Editing a nanobody against a DUF2129 protein

The target is a DUF2129 domain-containing protein from Thermoplasmata.

Target sequence: MVVKEIVGRHRYILFYTNEMGKNEIVRRIKKYGDSIKLAFYNGKYGIVKIPHKEKEQVIGFLRNVGIETIKTSGTIKKLKKLISSSLQA

Starting nanobody, numbered sequentially rather than by an antibody scheme: QVQLQESGGGLVQPGGSLRLSCAASGDDLSIYATGWYRQAPGHQRELVAVKFRHGGTSFTESVKGRFTISRDNARKMVYLQMNSLKPEDTAVYYCNALRIIVTSITLRLTSYWGQGTQVTVSS

Co-folded model of the target and the binder:
Amino acid sequence: MVVKEIVGRHRYILFYTNEMGKNEIVRRIKKYGDSIKLAFYNGKYGIVKIPHKEKEQVIGFLRNVGIETIKTSGTIKKLKKLISSSLQA
Amino acid sequence: QVQLQESGGGLVQPGGSLRLSCAASGDDLSIYATGWYRQAPGHQRELVAVKFRHGGTSFTESVKGRFTISRDNARKMVYLQMNSLKPEDTAVYYCNALRIIVTSITLRLTSYWGQGTQVTVSS
């Protein structure tokens, strides 16, 4: 079901890497196209912002290029809390 | 908890091939991301290859096209096929299993390691 008139409907995807460099992440993401935005990266965990309609396609793409997806959310704040919980443990 | 044991290392000439095996015990392998790391003397341990639970793989750039990773969850085995070996591939190779646990409020990563197997590429 398509939701009309909702401007900027998007999702955030939390991912994990094995300490991949930021430039390498950007290079791999660009292979998908221009709709993935890197919103956060600390060298281990990262968050991308994506159009809601492309969620499953992006998850599949990221996994195929070696980026492990962990969780999606409508807000970046929830995912940053998860990252904090991992670093604190 | 999973326990890991590597085998298949050895001495090989440049251009040769080796197949590393990692036997897992004590847990269901299907719940882990599995991979191989290597460490040469005087260097930090580095990722070589990972195979995610969902089928995707990633390789460090220097081995891409030469190495392949596979696993058999039923037999609890992880494999690294190494072709076109170079002296720079000389290292101790370690099997790794990574458990990622996520809830609505908690994210935890736990790694398990094998003891390592030596690969030496030399004339």
């Amino acid at each position: 079901m398509v939701v009309k008139e909702i401007v900027g409907r998007h999702r955030y995807i939390l991912f994990y890497t094995n300490e991949m460099g930021k430039n390498e992440i950007v290079r791999r993401i660009k292979k998908y196209g221009d709709s993935i935005k890197l919103a956060f990266y600390n060298g281990k965990y990262g968050i991308v912002k994506i159009p809601h309609k492309e969620k499953e396609q992006v998850i599949g793409f990221l996994r195929n290029v070696g980026i492990e997806t962990i969780k999606t959310s409508g807000t970046i704040k929830k995912l940053k809390k998860l990252i904090s919980s991992s670093l604190q443990a | 908890q999973v326990q890991l044991q590597e085998s298949g290392g050895g001495l090989v000439q440049p251009g040769g091939s080796l197949r590393l095996s990692c036997a897992a015990s004590g847990d269901d392998l299907s719940i882990y991301a599995t991979g191989w790391y290597r460490q040469a003397p005087g260097h930090q341990r580095e990722l070589v290859a990972v195979k995610f639970r969902h089928g995707g793989t990633s390789f460090t750039e220097s081995v891409k096209g030469r190495f392949t990773i596979s696993r058999d969850n039923a037999r609890k085995m992880v494999y690294l096929q190494m072709n076109s070996l170079k002296p720079e591939d000389t290292a101790v190779y370690y099997c790794n299993a990574l458990r990622i646990i996520v809830t609505s409020i908690t994210l935890r990563l736990t790694s398990y390691w094998g003891q390592g197997t030596q690969v030496t590429v030399s004339s």

Every structure and every effect on binding described here is a computed prediction, not a measurement.

Q: What does V50A/I100T do? The nanobody's Val50, in CDR2, grazes target Asn18, while Ile100, in CDR3, rests against target Glu68 and Ile70.

A: Predicted binding is greatly reduced, so the starting design remains the current lead. Ala50 has no stable contact, and Thr100 keeps only target Ile70. Both edits remove nonpolar surface, which probably loosens the fit.

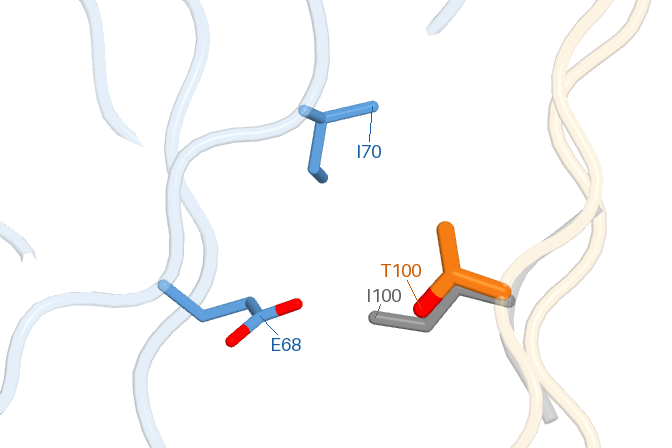
I100T beside target Glu68 and Ile70, with the old side chain in gray, the new one in orange and target residues in blue. Only one of the repeated predictions is pictured each time, with dashes for its possible hydrogen bonds; the text goes by what most predictions agree on, which may be fewer bonds.

Q: How about F52P/S58R in CDR2? Phe52 lies against target Gly66 and Glu68, and Ser58 just reaches target Met20, Arg28 and Gly66.

A: This variant ranks higher and becomes the current lead. Pro52 keeps the same partners, while Arg58 hydrogen-bonds to target Asn18 and leans on Met20. The binder also gains backbone hydrogen bonds from Arg53 to target Glu68 and from Gly56 to target Arg63. Arginine's reach, a better-seated loop, or both may be responsible.

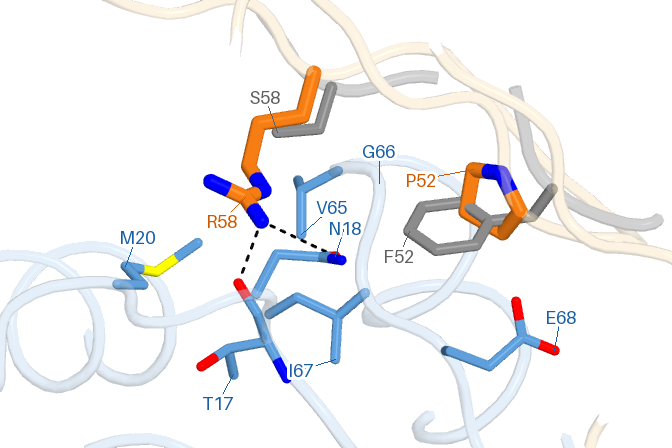
F52P/S58R with target Asn18, Met20, Gly66 and Glu68.

Q: What happens with G56S/L98D? Gly56 in CDR2 bonds backbone to backbone with target Arg63, and Leu98 in CDR3 sits on target Tyr16.

A: It comes out behind in the prediction. Ser56 keeps its bond and adds one to the backbone of target Asn64, and Asp98 hydrogen-bonds to target Tyr16. However, Pro52 loses target Gly66, and Arg53 loses its backbone bond and packing with target Glu68. The new bonds may not repay those losses or the cost of partly burying a charge.

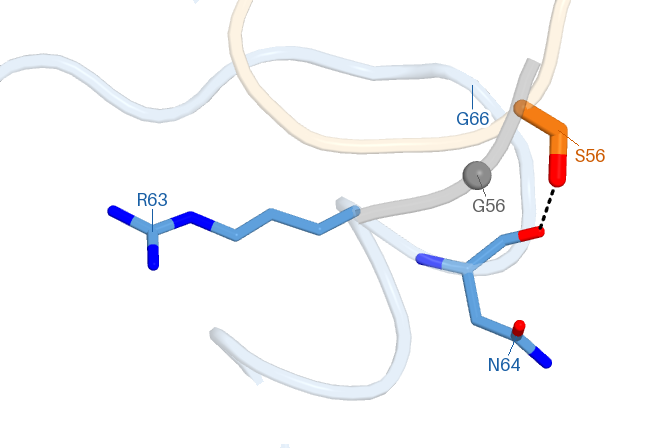
G56S near target Arg63, Asn64 and Gly66.

Q: And G56W/R58D? Gly56 has its backbone bond to target Arg63, while Arg58 engages target Asn18 and Met20.

A: This is a far poorer predicted binder. Trp56 rests on target Asn64 and Asp58 forms a salt bridge with target Arg28, but their former contacts vanish, as does the backbone bond from Arg53 to target Glu68. The pair seems to unseat CDR2.

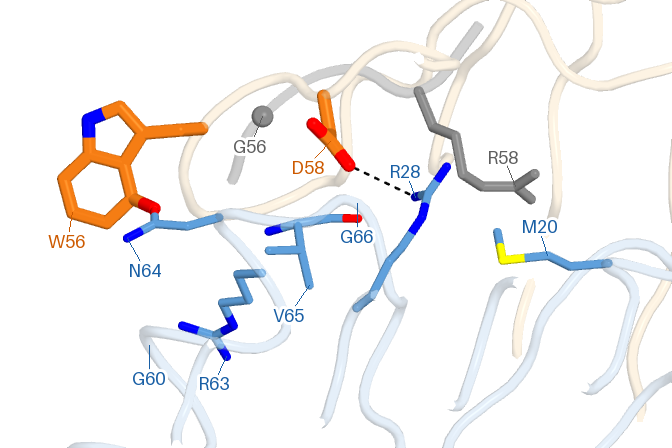
G56W/R58D with target Met20, Arg28, Arg63 and Asn64.

Q: How does I100R/L107I fare in CDR3? Ile100 touches target Glu68 and Ile70. Leu107 nestles among target Tyr45, Ile70, Leu82 and Ser86, and its backbone hydrogen-bonds to target Ser85 and Ser86.

A: It ranks far lower, and the nanobody cannot be placed reliably. Adding a charge and reshaping the leucine could each disturb this largely nonpolar patch.

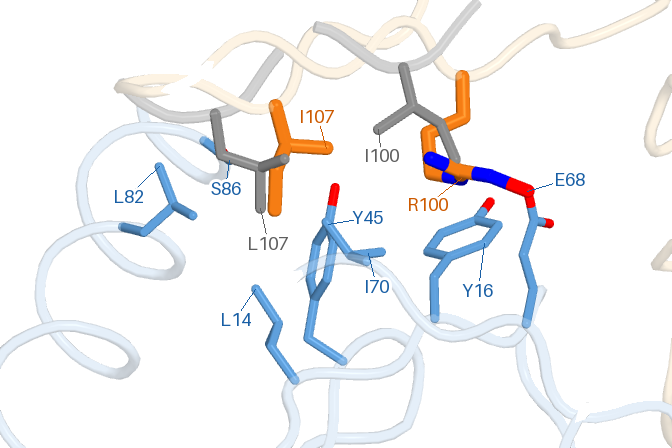
I100R/L107I with target Tyr45, Glu68, Ile70 and Leu82.

Q: What about I100V/L107V, which puts valine at those same two positions beside target Ile70?

A: Predicted binding falls sharply, with no dependable pose. Valine is still hydrophobic but shorter, so reach and shape probably matter at one or both sites.

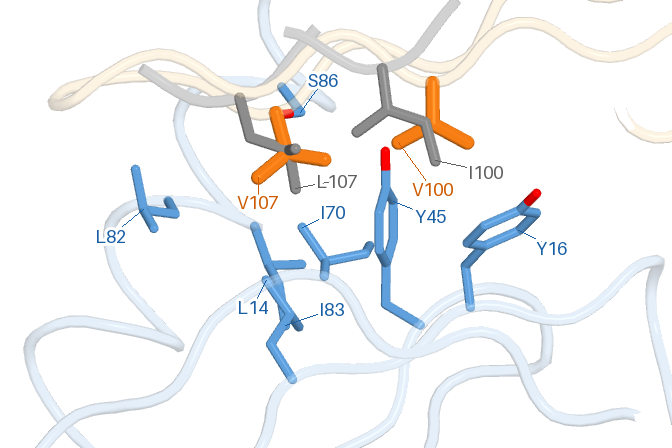
I100V/L107V with target Tyr16, Tyr45, Ile70 and Leu82.

Q: What comes of T106N/L107Y? Thr106 in CDR3 brushes target Leu82 and Ser85, and Leu107 occupies the pocket between the target's strands and helix.

A: The variant finishes far behind in the prediction, and its placement is uncertain. Tyrosine may be too bulky for the pocket, though Asn106 could contribute.

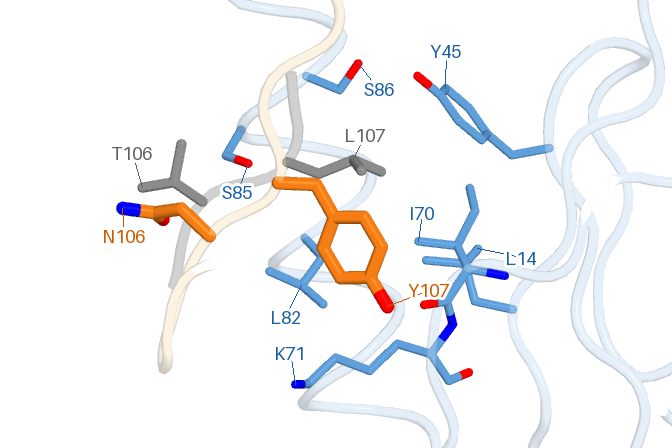
T106N/L107Y laid onto the earlier design's pose, near target Tyr45, Ile70, Leu82 and Ser85.

Q: What does P52T/G55E do in CDR2? Pro52 contacts target Gly66 and Glu68, while Gly55 skims target Arg63.

A: Predicted binding is improved, and this becomes the current lead, with Arg58 carried along. Thr52 keeps both partners, and Glu55 makes no lasting contact. Target Arg63 now hydrogen-bonds to binder His54 instead of Gly56. The edited residues' contacts do not explain the gain, which may come from a change in loop shape.

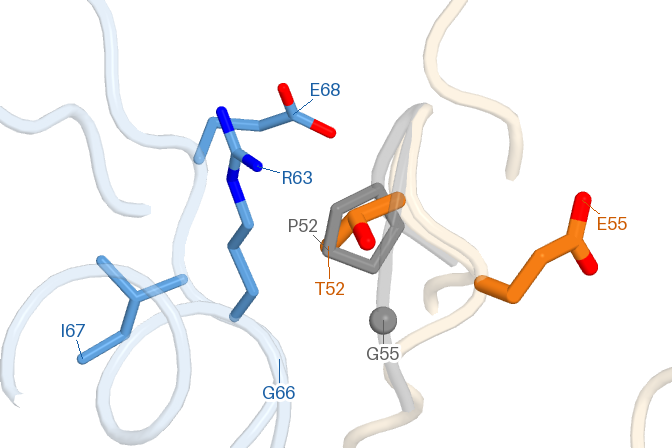
P52T/G55E with target Arg63, Gly66 and Glu68.

Q: How about T52F/T106G? Thr52 sits against target Gly66 and Glu68, and Thr106 lightly touches target Leu82 and Ser85.

A: It ranks far lower and yields no trustworthy pose. Phe52 was accommodated in the starting design, so it may suit the edited CDR2 less well, or Gly106 may make CDR3 too flexible.

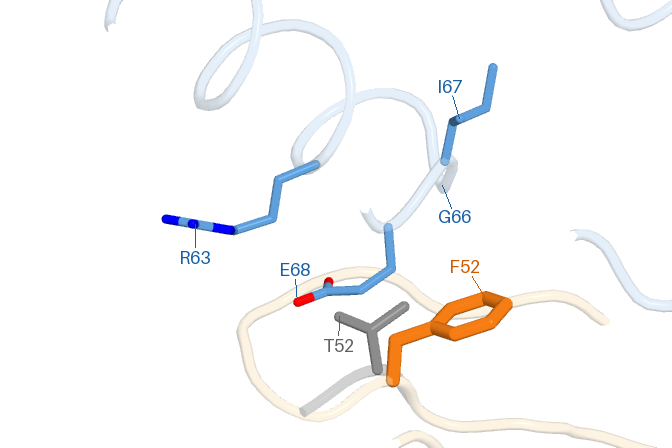
T52F beside target Arg63, Gly66 and Glu68.

Q: What happens with R53M/S104I? Arg53 in CDR2 holds target Glu68 through packing, a backbone hydrogen bond and a salt bridge, and also bonds to the backbone of target Thr69. Ser104 in CDR3 grazes target Leu82.

A: Predicted binding is reduced. Met53 keeps the packing and backbone bond with target Glu68, Ile104 stays peripheral, and Arg58 gains a bond to the backbone of target Gly66. The likely cost is the lost salt bridge and bond to target Thr69, which methionine cannot supply.

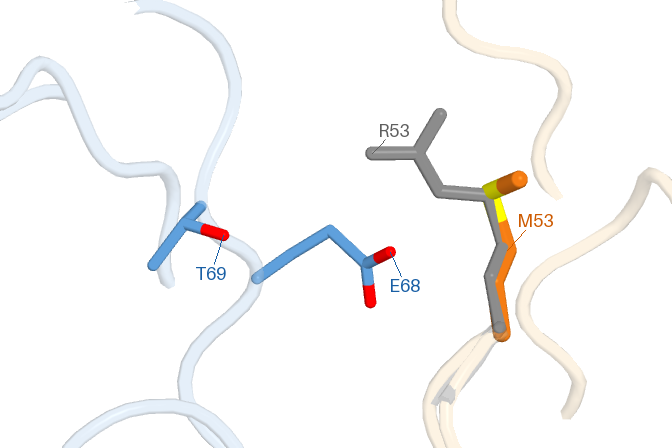
R53M with target Glu68 and Thr69.

Q: And T106I/L107F? Thr106 skims the target helix at Leu82 and Ser85, while Leu107 fills the pocket and ties its backbone to that helix.

A: The result is a much poorer predicted binder. Ile106 only brushes target Leu82. Phe107 keeps the pocket contacts and adds target Leu14, but its backbone bonds disappear, and binder Val102 comes off target Leu82. The larger ring plausibly pushes CDR3 away from the helix.

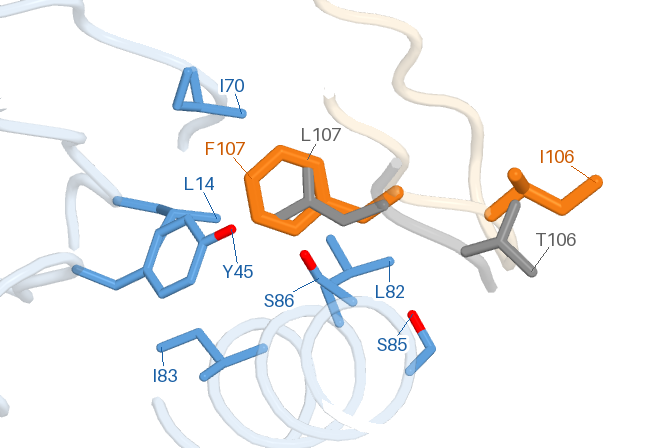
T106I/L107F with target Leu14, Tyr45, Leu82, Ser85 and Ser86.

Q: How does L98I/L107T fare? Leu98 lies on target Tyr16, and Leu107 sits among target Tyr45, Ile70 and Leu82.

A: It trails far behind in the prediction, with no reliable pose. Small, polar threonine probably fills the pocket poorly, but its effect cannot be separated from that of Ile98.

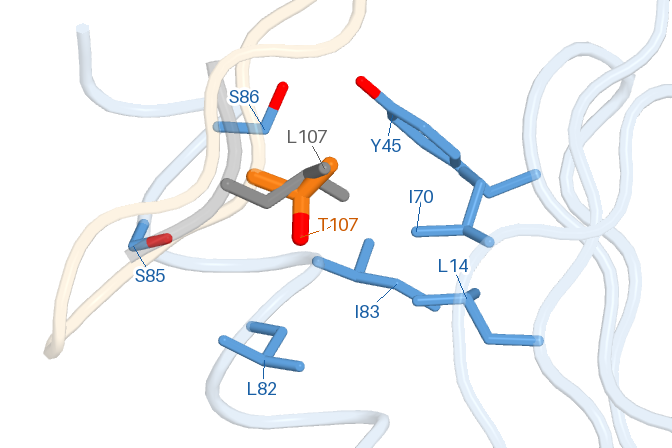
L107T laid onto the earlier design's pose, among target Tyr45, Ile70 and Leu82.

Q: What about A33N/T52H? Ala33 in CDR1 and Thr52 both press against target Glu68, with Thr52 also meeting target Gly66.

A: Predicted binding is greatly reduced. His52 hydrogen-bonds to the backbone of target Gly66 but leaves Glu68, which binder Asn33 now hardly reaches. Arg53 loses its hydrogen bonds to target Glu68 and Thr69. The larger side chains may crowd the binder off this strand.

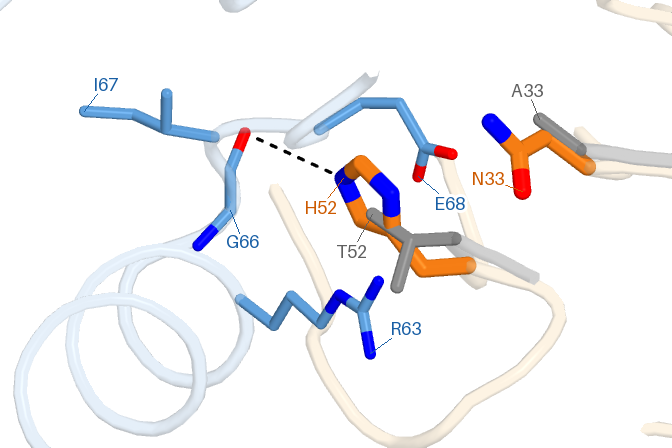
A33N/T52H with target Gly66, Ile67 and Glu68.

Q: What comes of G56E/L107F? In the current lead, Gly56 lightly touches target Arg63, Asn64 and Gly66, and Leu107 occupies its pocket.

A: This variant ranks far lower, and its position on the target is unresolved. That fits the earlier Phe107 result, although losing a flexible glycine may also hurt.

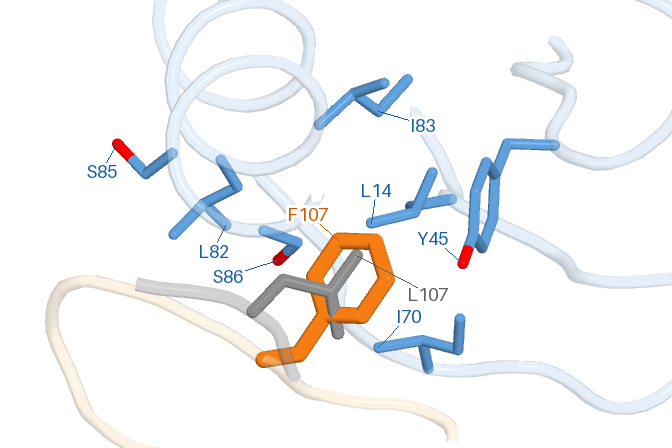
L107F among target Leu14, Tyr45, Ile70 and Leu82.

Q: What does I100T/L107H do? Both original side chains lie against target Ile70, with Ile100 also on target Glu68.

A: Predicted binding drops steeply, leaving no credible pose. Two polar replacements are probably a poor match for this hydrophobic surface.

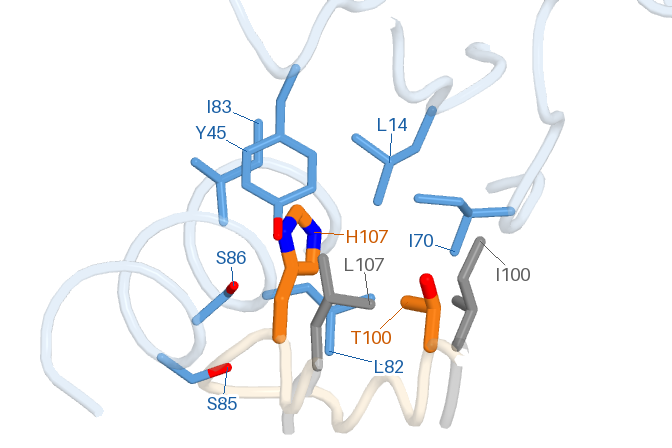
I100T/L107H laid onto the earlier design's pose, near target Tyr45, Ile70 and Leu82.

Q: How about T57I/R58K in CDR2? Thr57 grazes target Asn64, Val65 and Gly66. Arg58 hydrogen-bonds to target Asn18 and lies along target Met20 and Arg28.

A: It comes out behind in the prediction. Ile57 stays marginal, and Lys58 keeps only target Met20. The charge is the same, which suggests that arginine's broad, hydrogen-bonding tip is what counts.

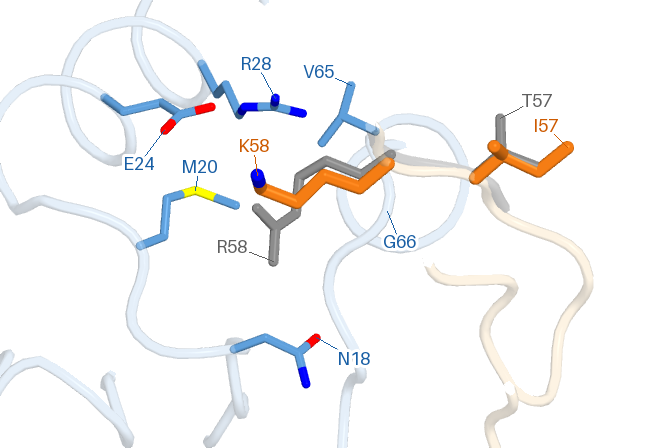
T57I/R58K with target Asn18, Met20, Arg28 and Val65.

The best design overall carries F52T/G55E/S58R relative to the start. It is a far better predicted binder, with a confidently modelled interface.

Final sequence: QVQLQESGGGLVQPGGSLRLSCAASGDDLSIYATGWYRQAPGHQRELVAVKTRHEGTRFTESVKGRFTISRDNARKMVYLQMNSLKPEDTAVYYCNALRIIVTSITLRLTSYWGQGTQVTVSS

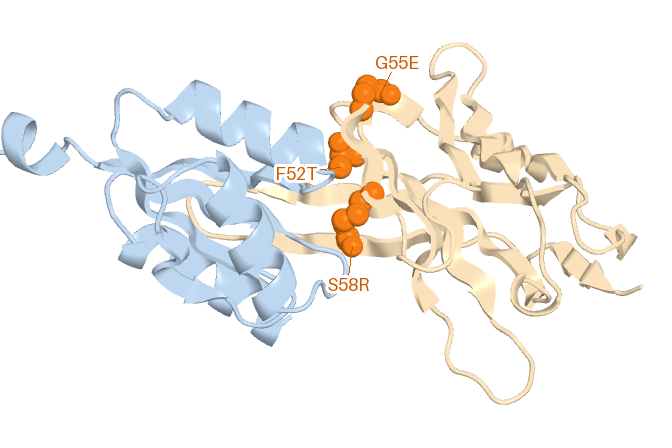
The whole final complex, with the target in pale blue, the binder in pale orange and side chains that differ from the start as orange spheres.

For this target, the predictions favor a hydrophobic CDR3, with Leu98, Ile100, Val102, Leu107 and Leu109 covering target Tyr16, Tyr45, Ile70 and Leu82. Leucine at 107 appears to fill the pocket while letting the backbone bond to the target helix. Every variant replacing Leu107 or Ile100 ranks far lower, though neither is ever edited alone.

In CDR2, they favor a compact residue such as threonine at 52, Arg53 against target Glu68 and Thr69, His54 against target Arg63, and Arg58 reaching target Asn18 alongside framework Tyr37 and Leu47. The paired edits argue against extra bulk at binder positions 33, 52 and 56, against giving up either arginine, and against polar or reshaped side chains at 98, 100 and 107. In these predictions, a new contact does not make up for dislodging the backbone bonds to target Glu68, Ser85 or Ser86.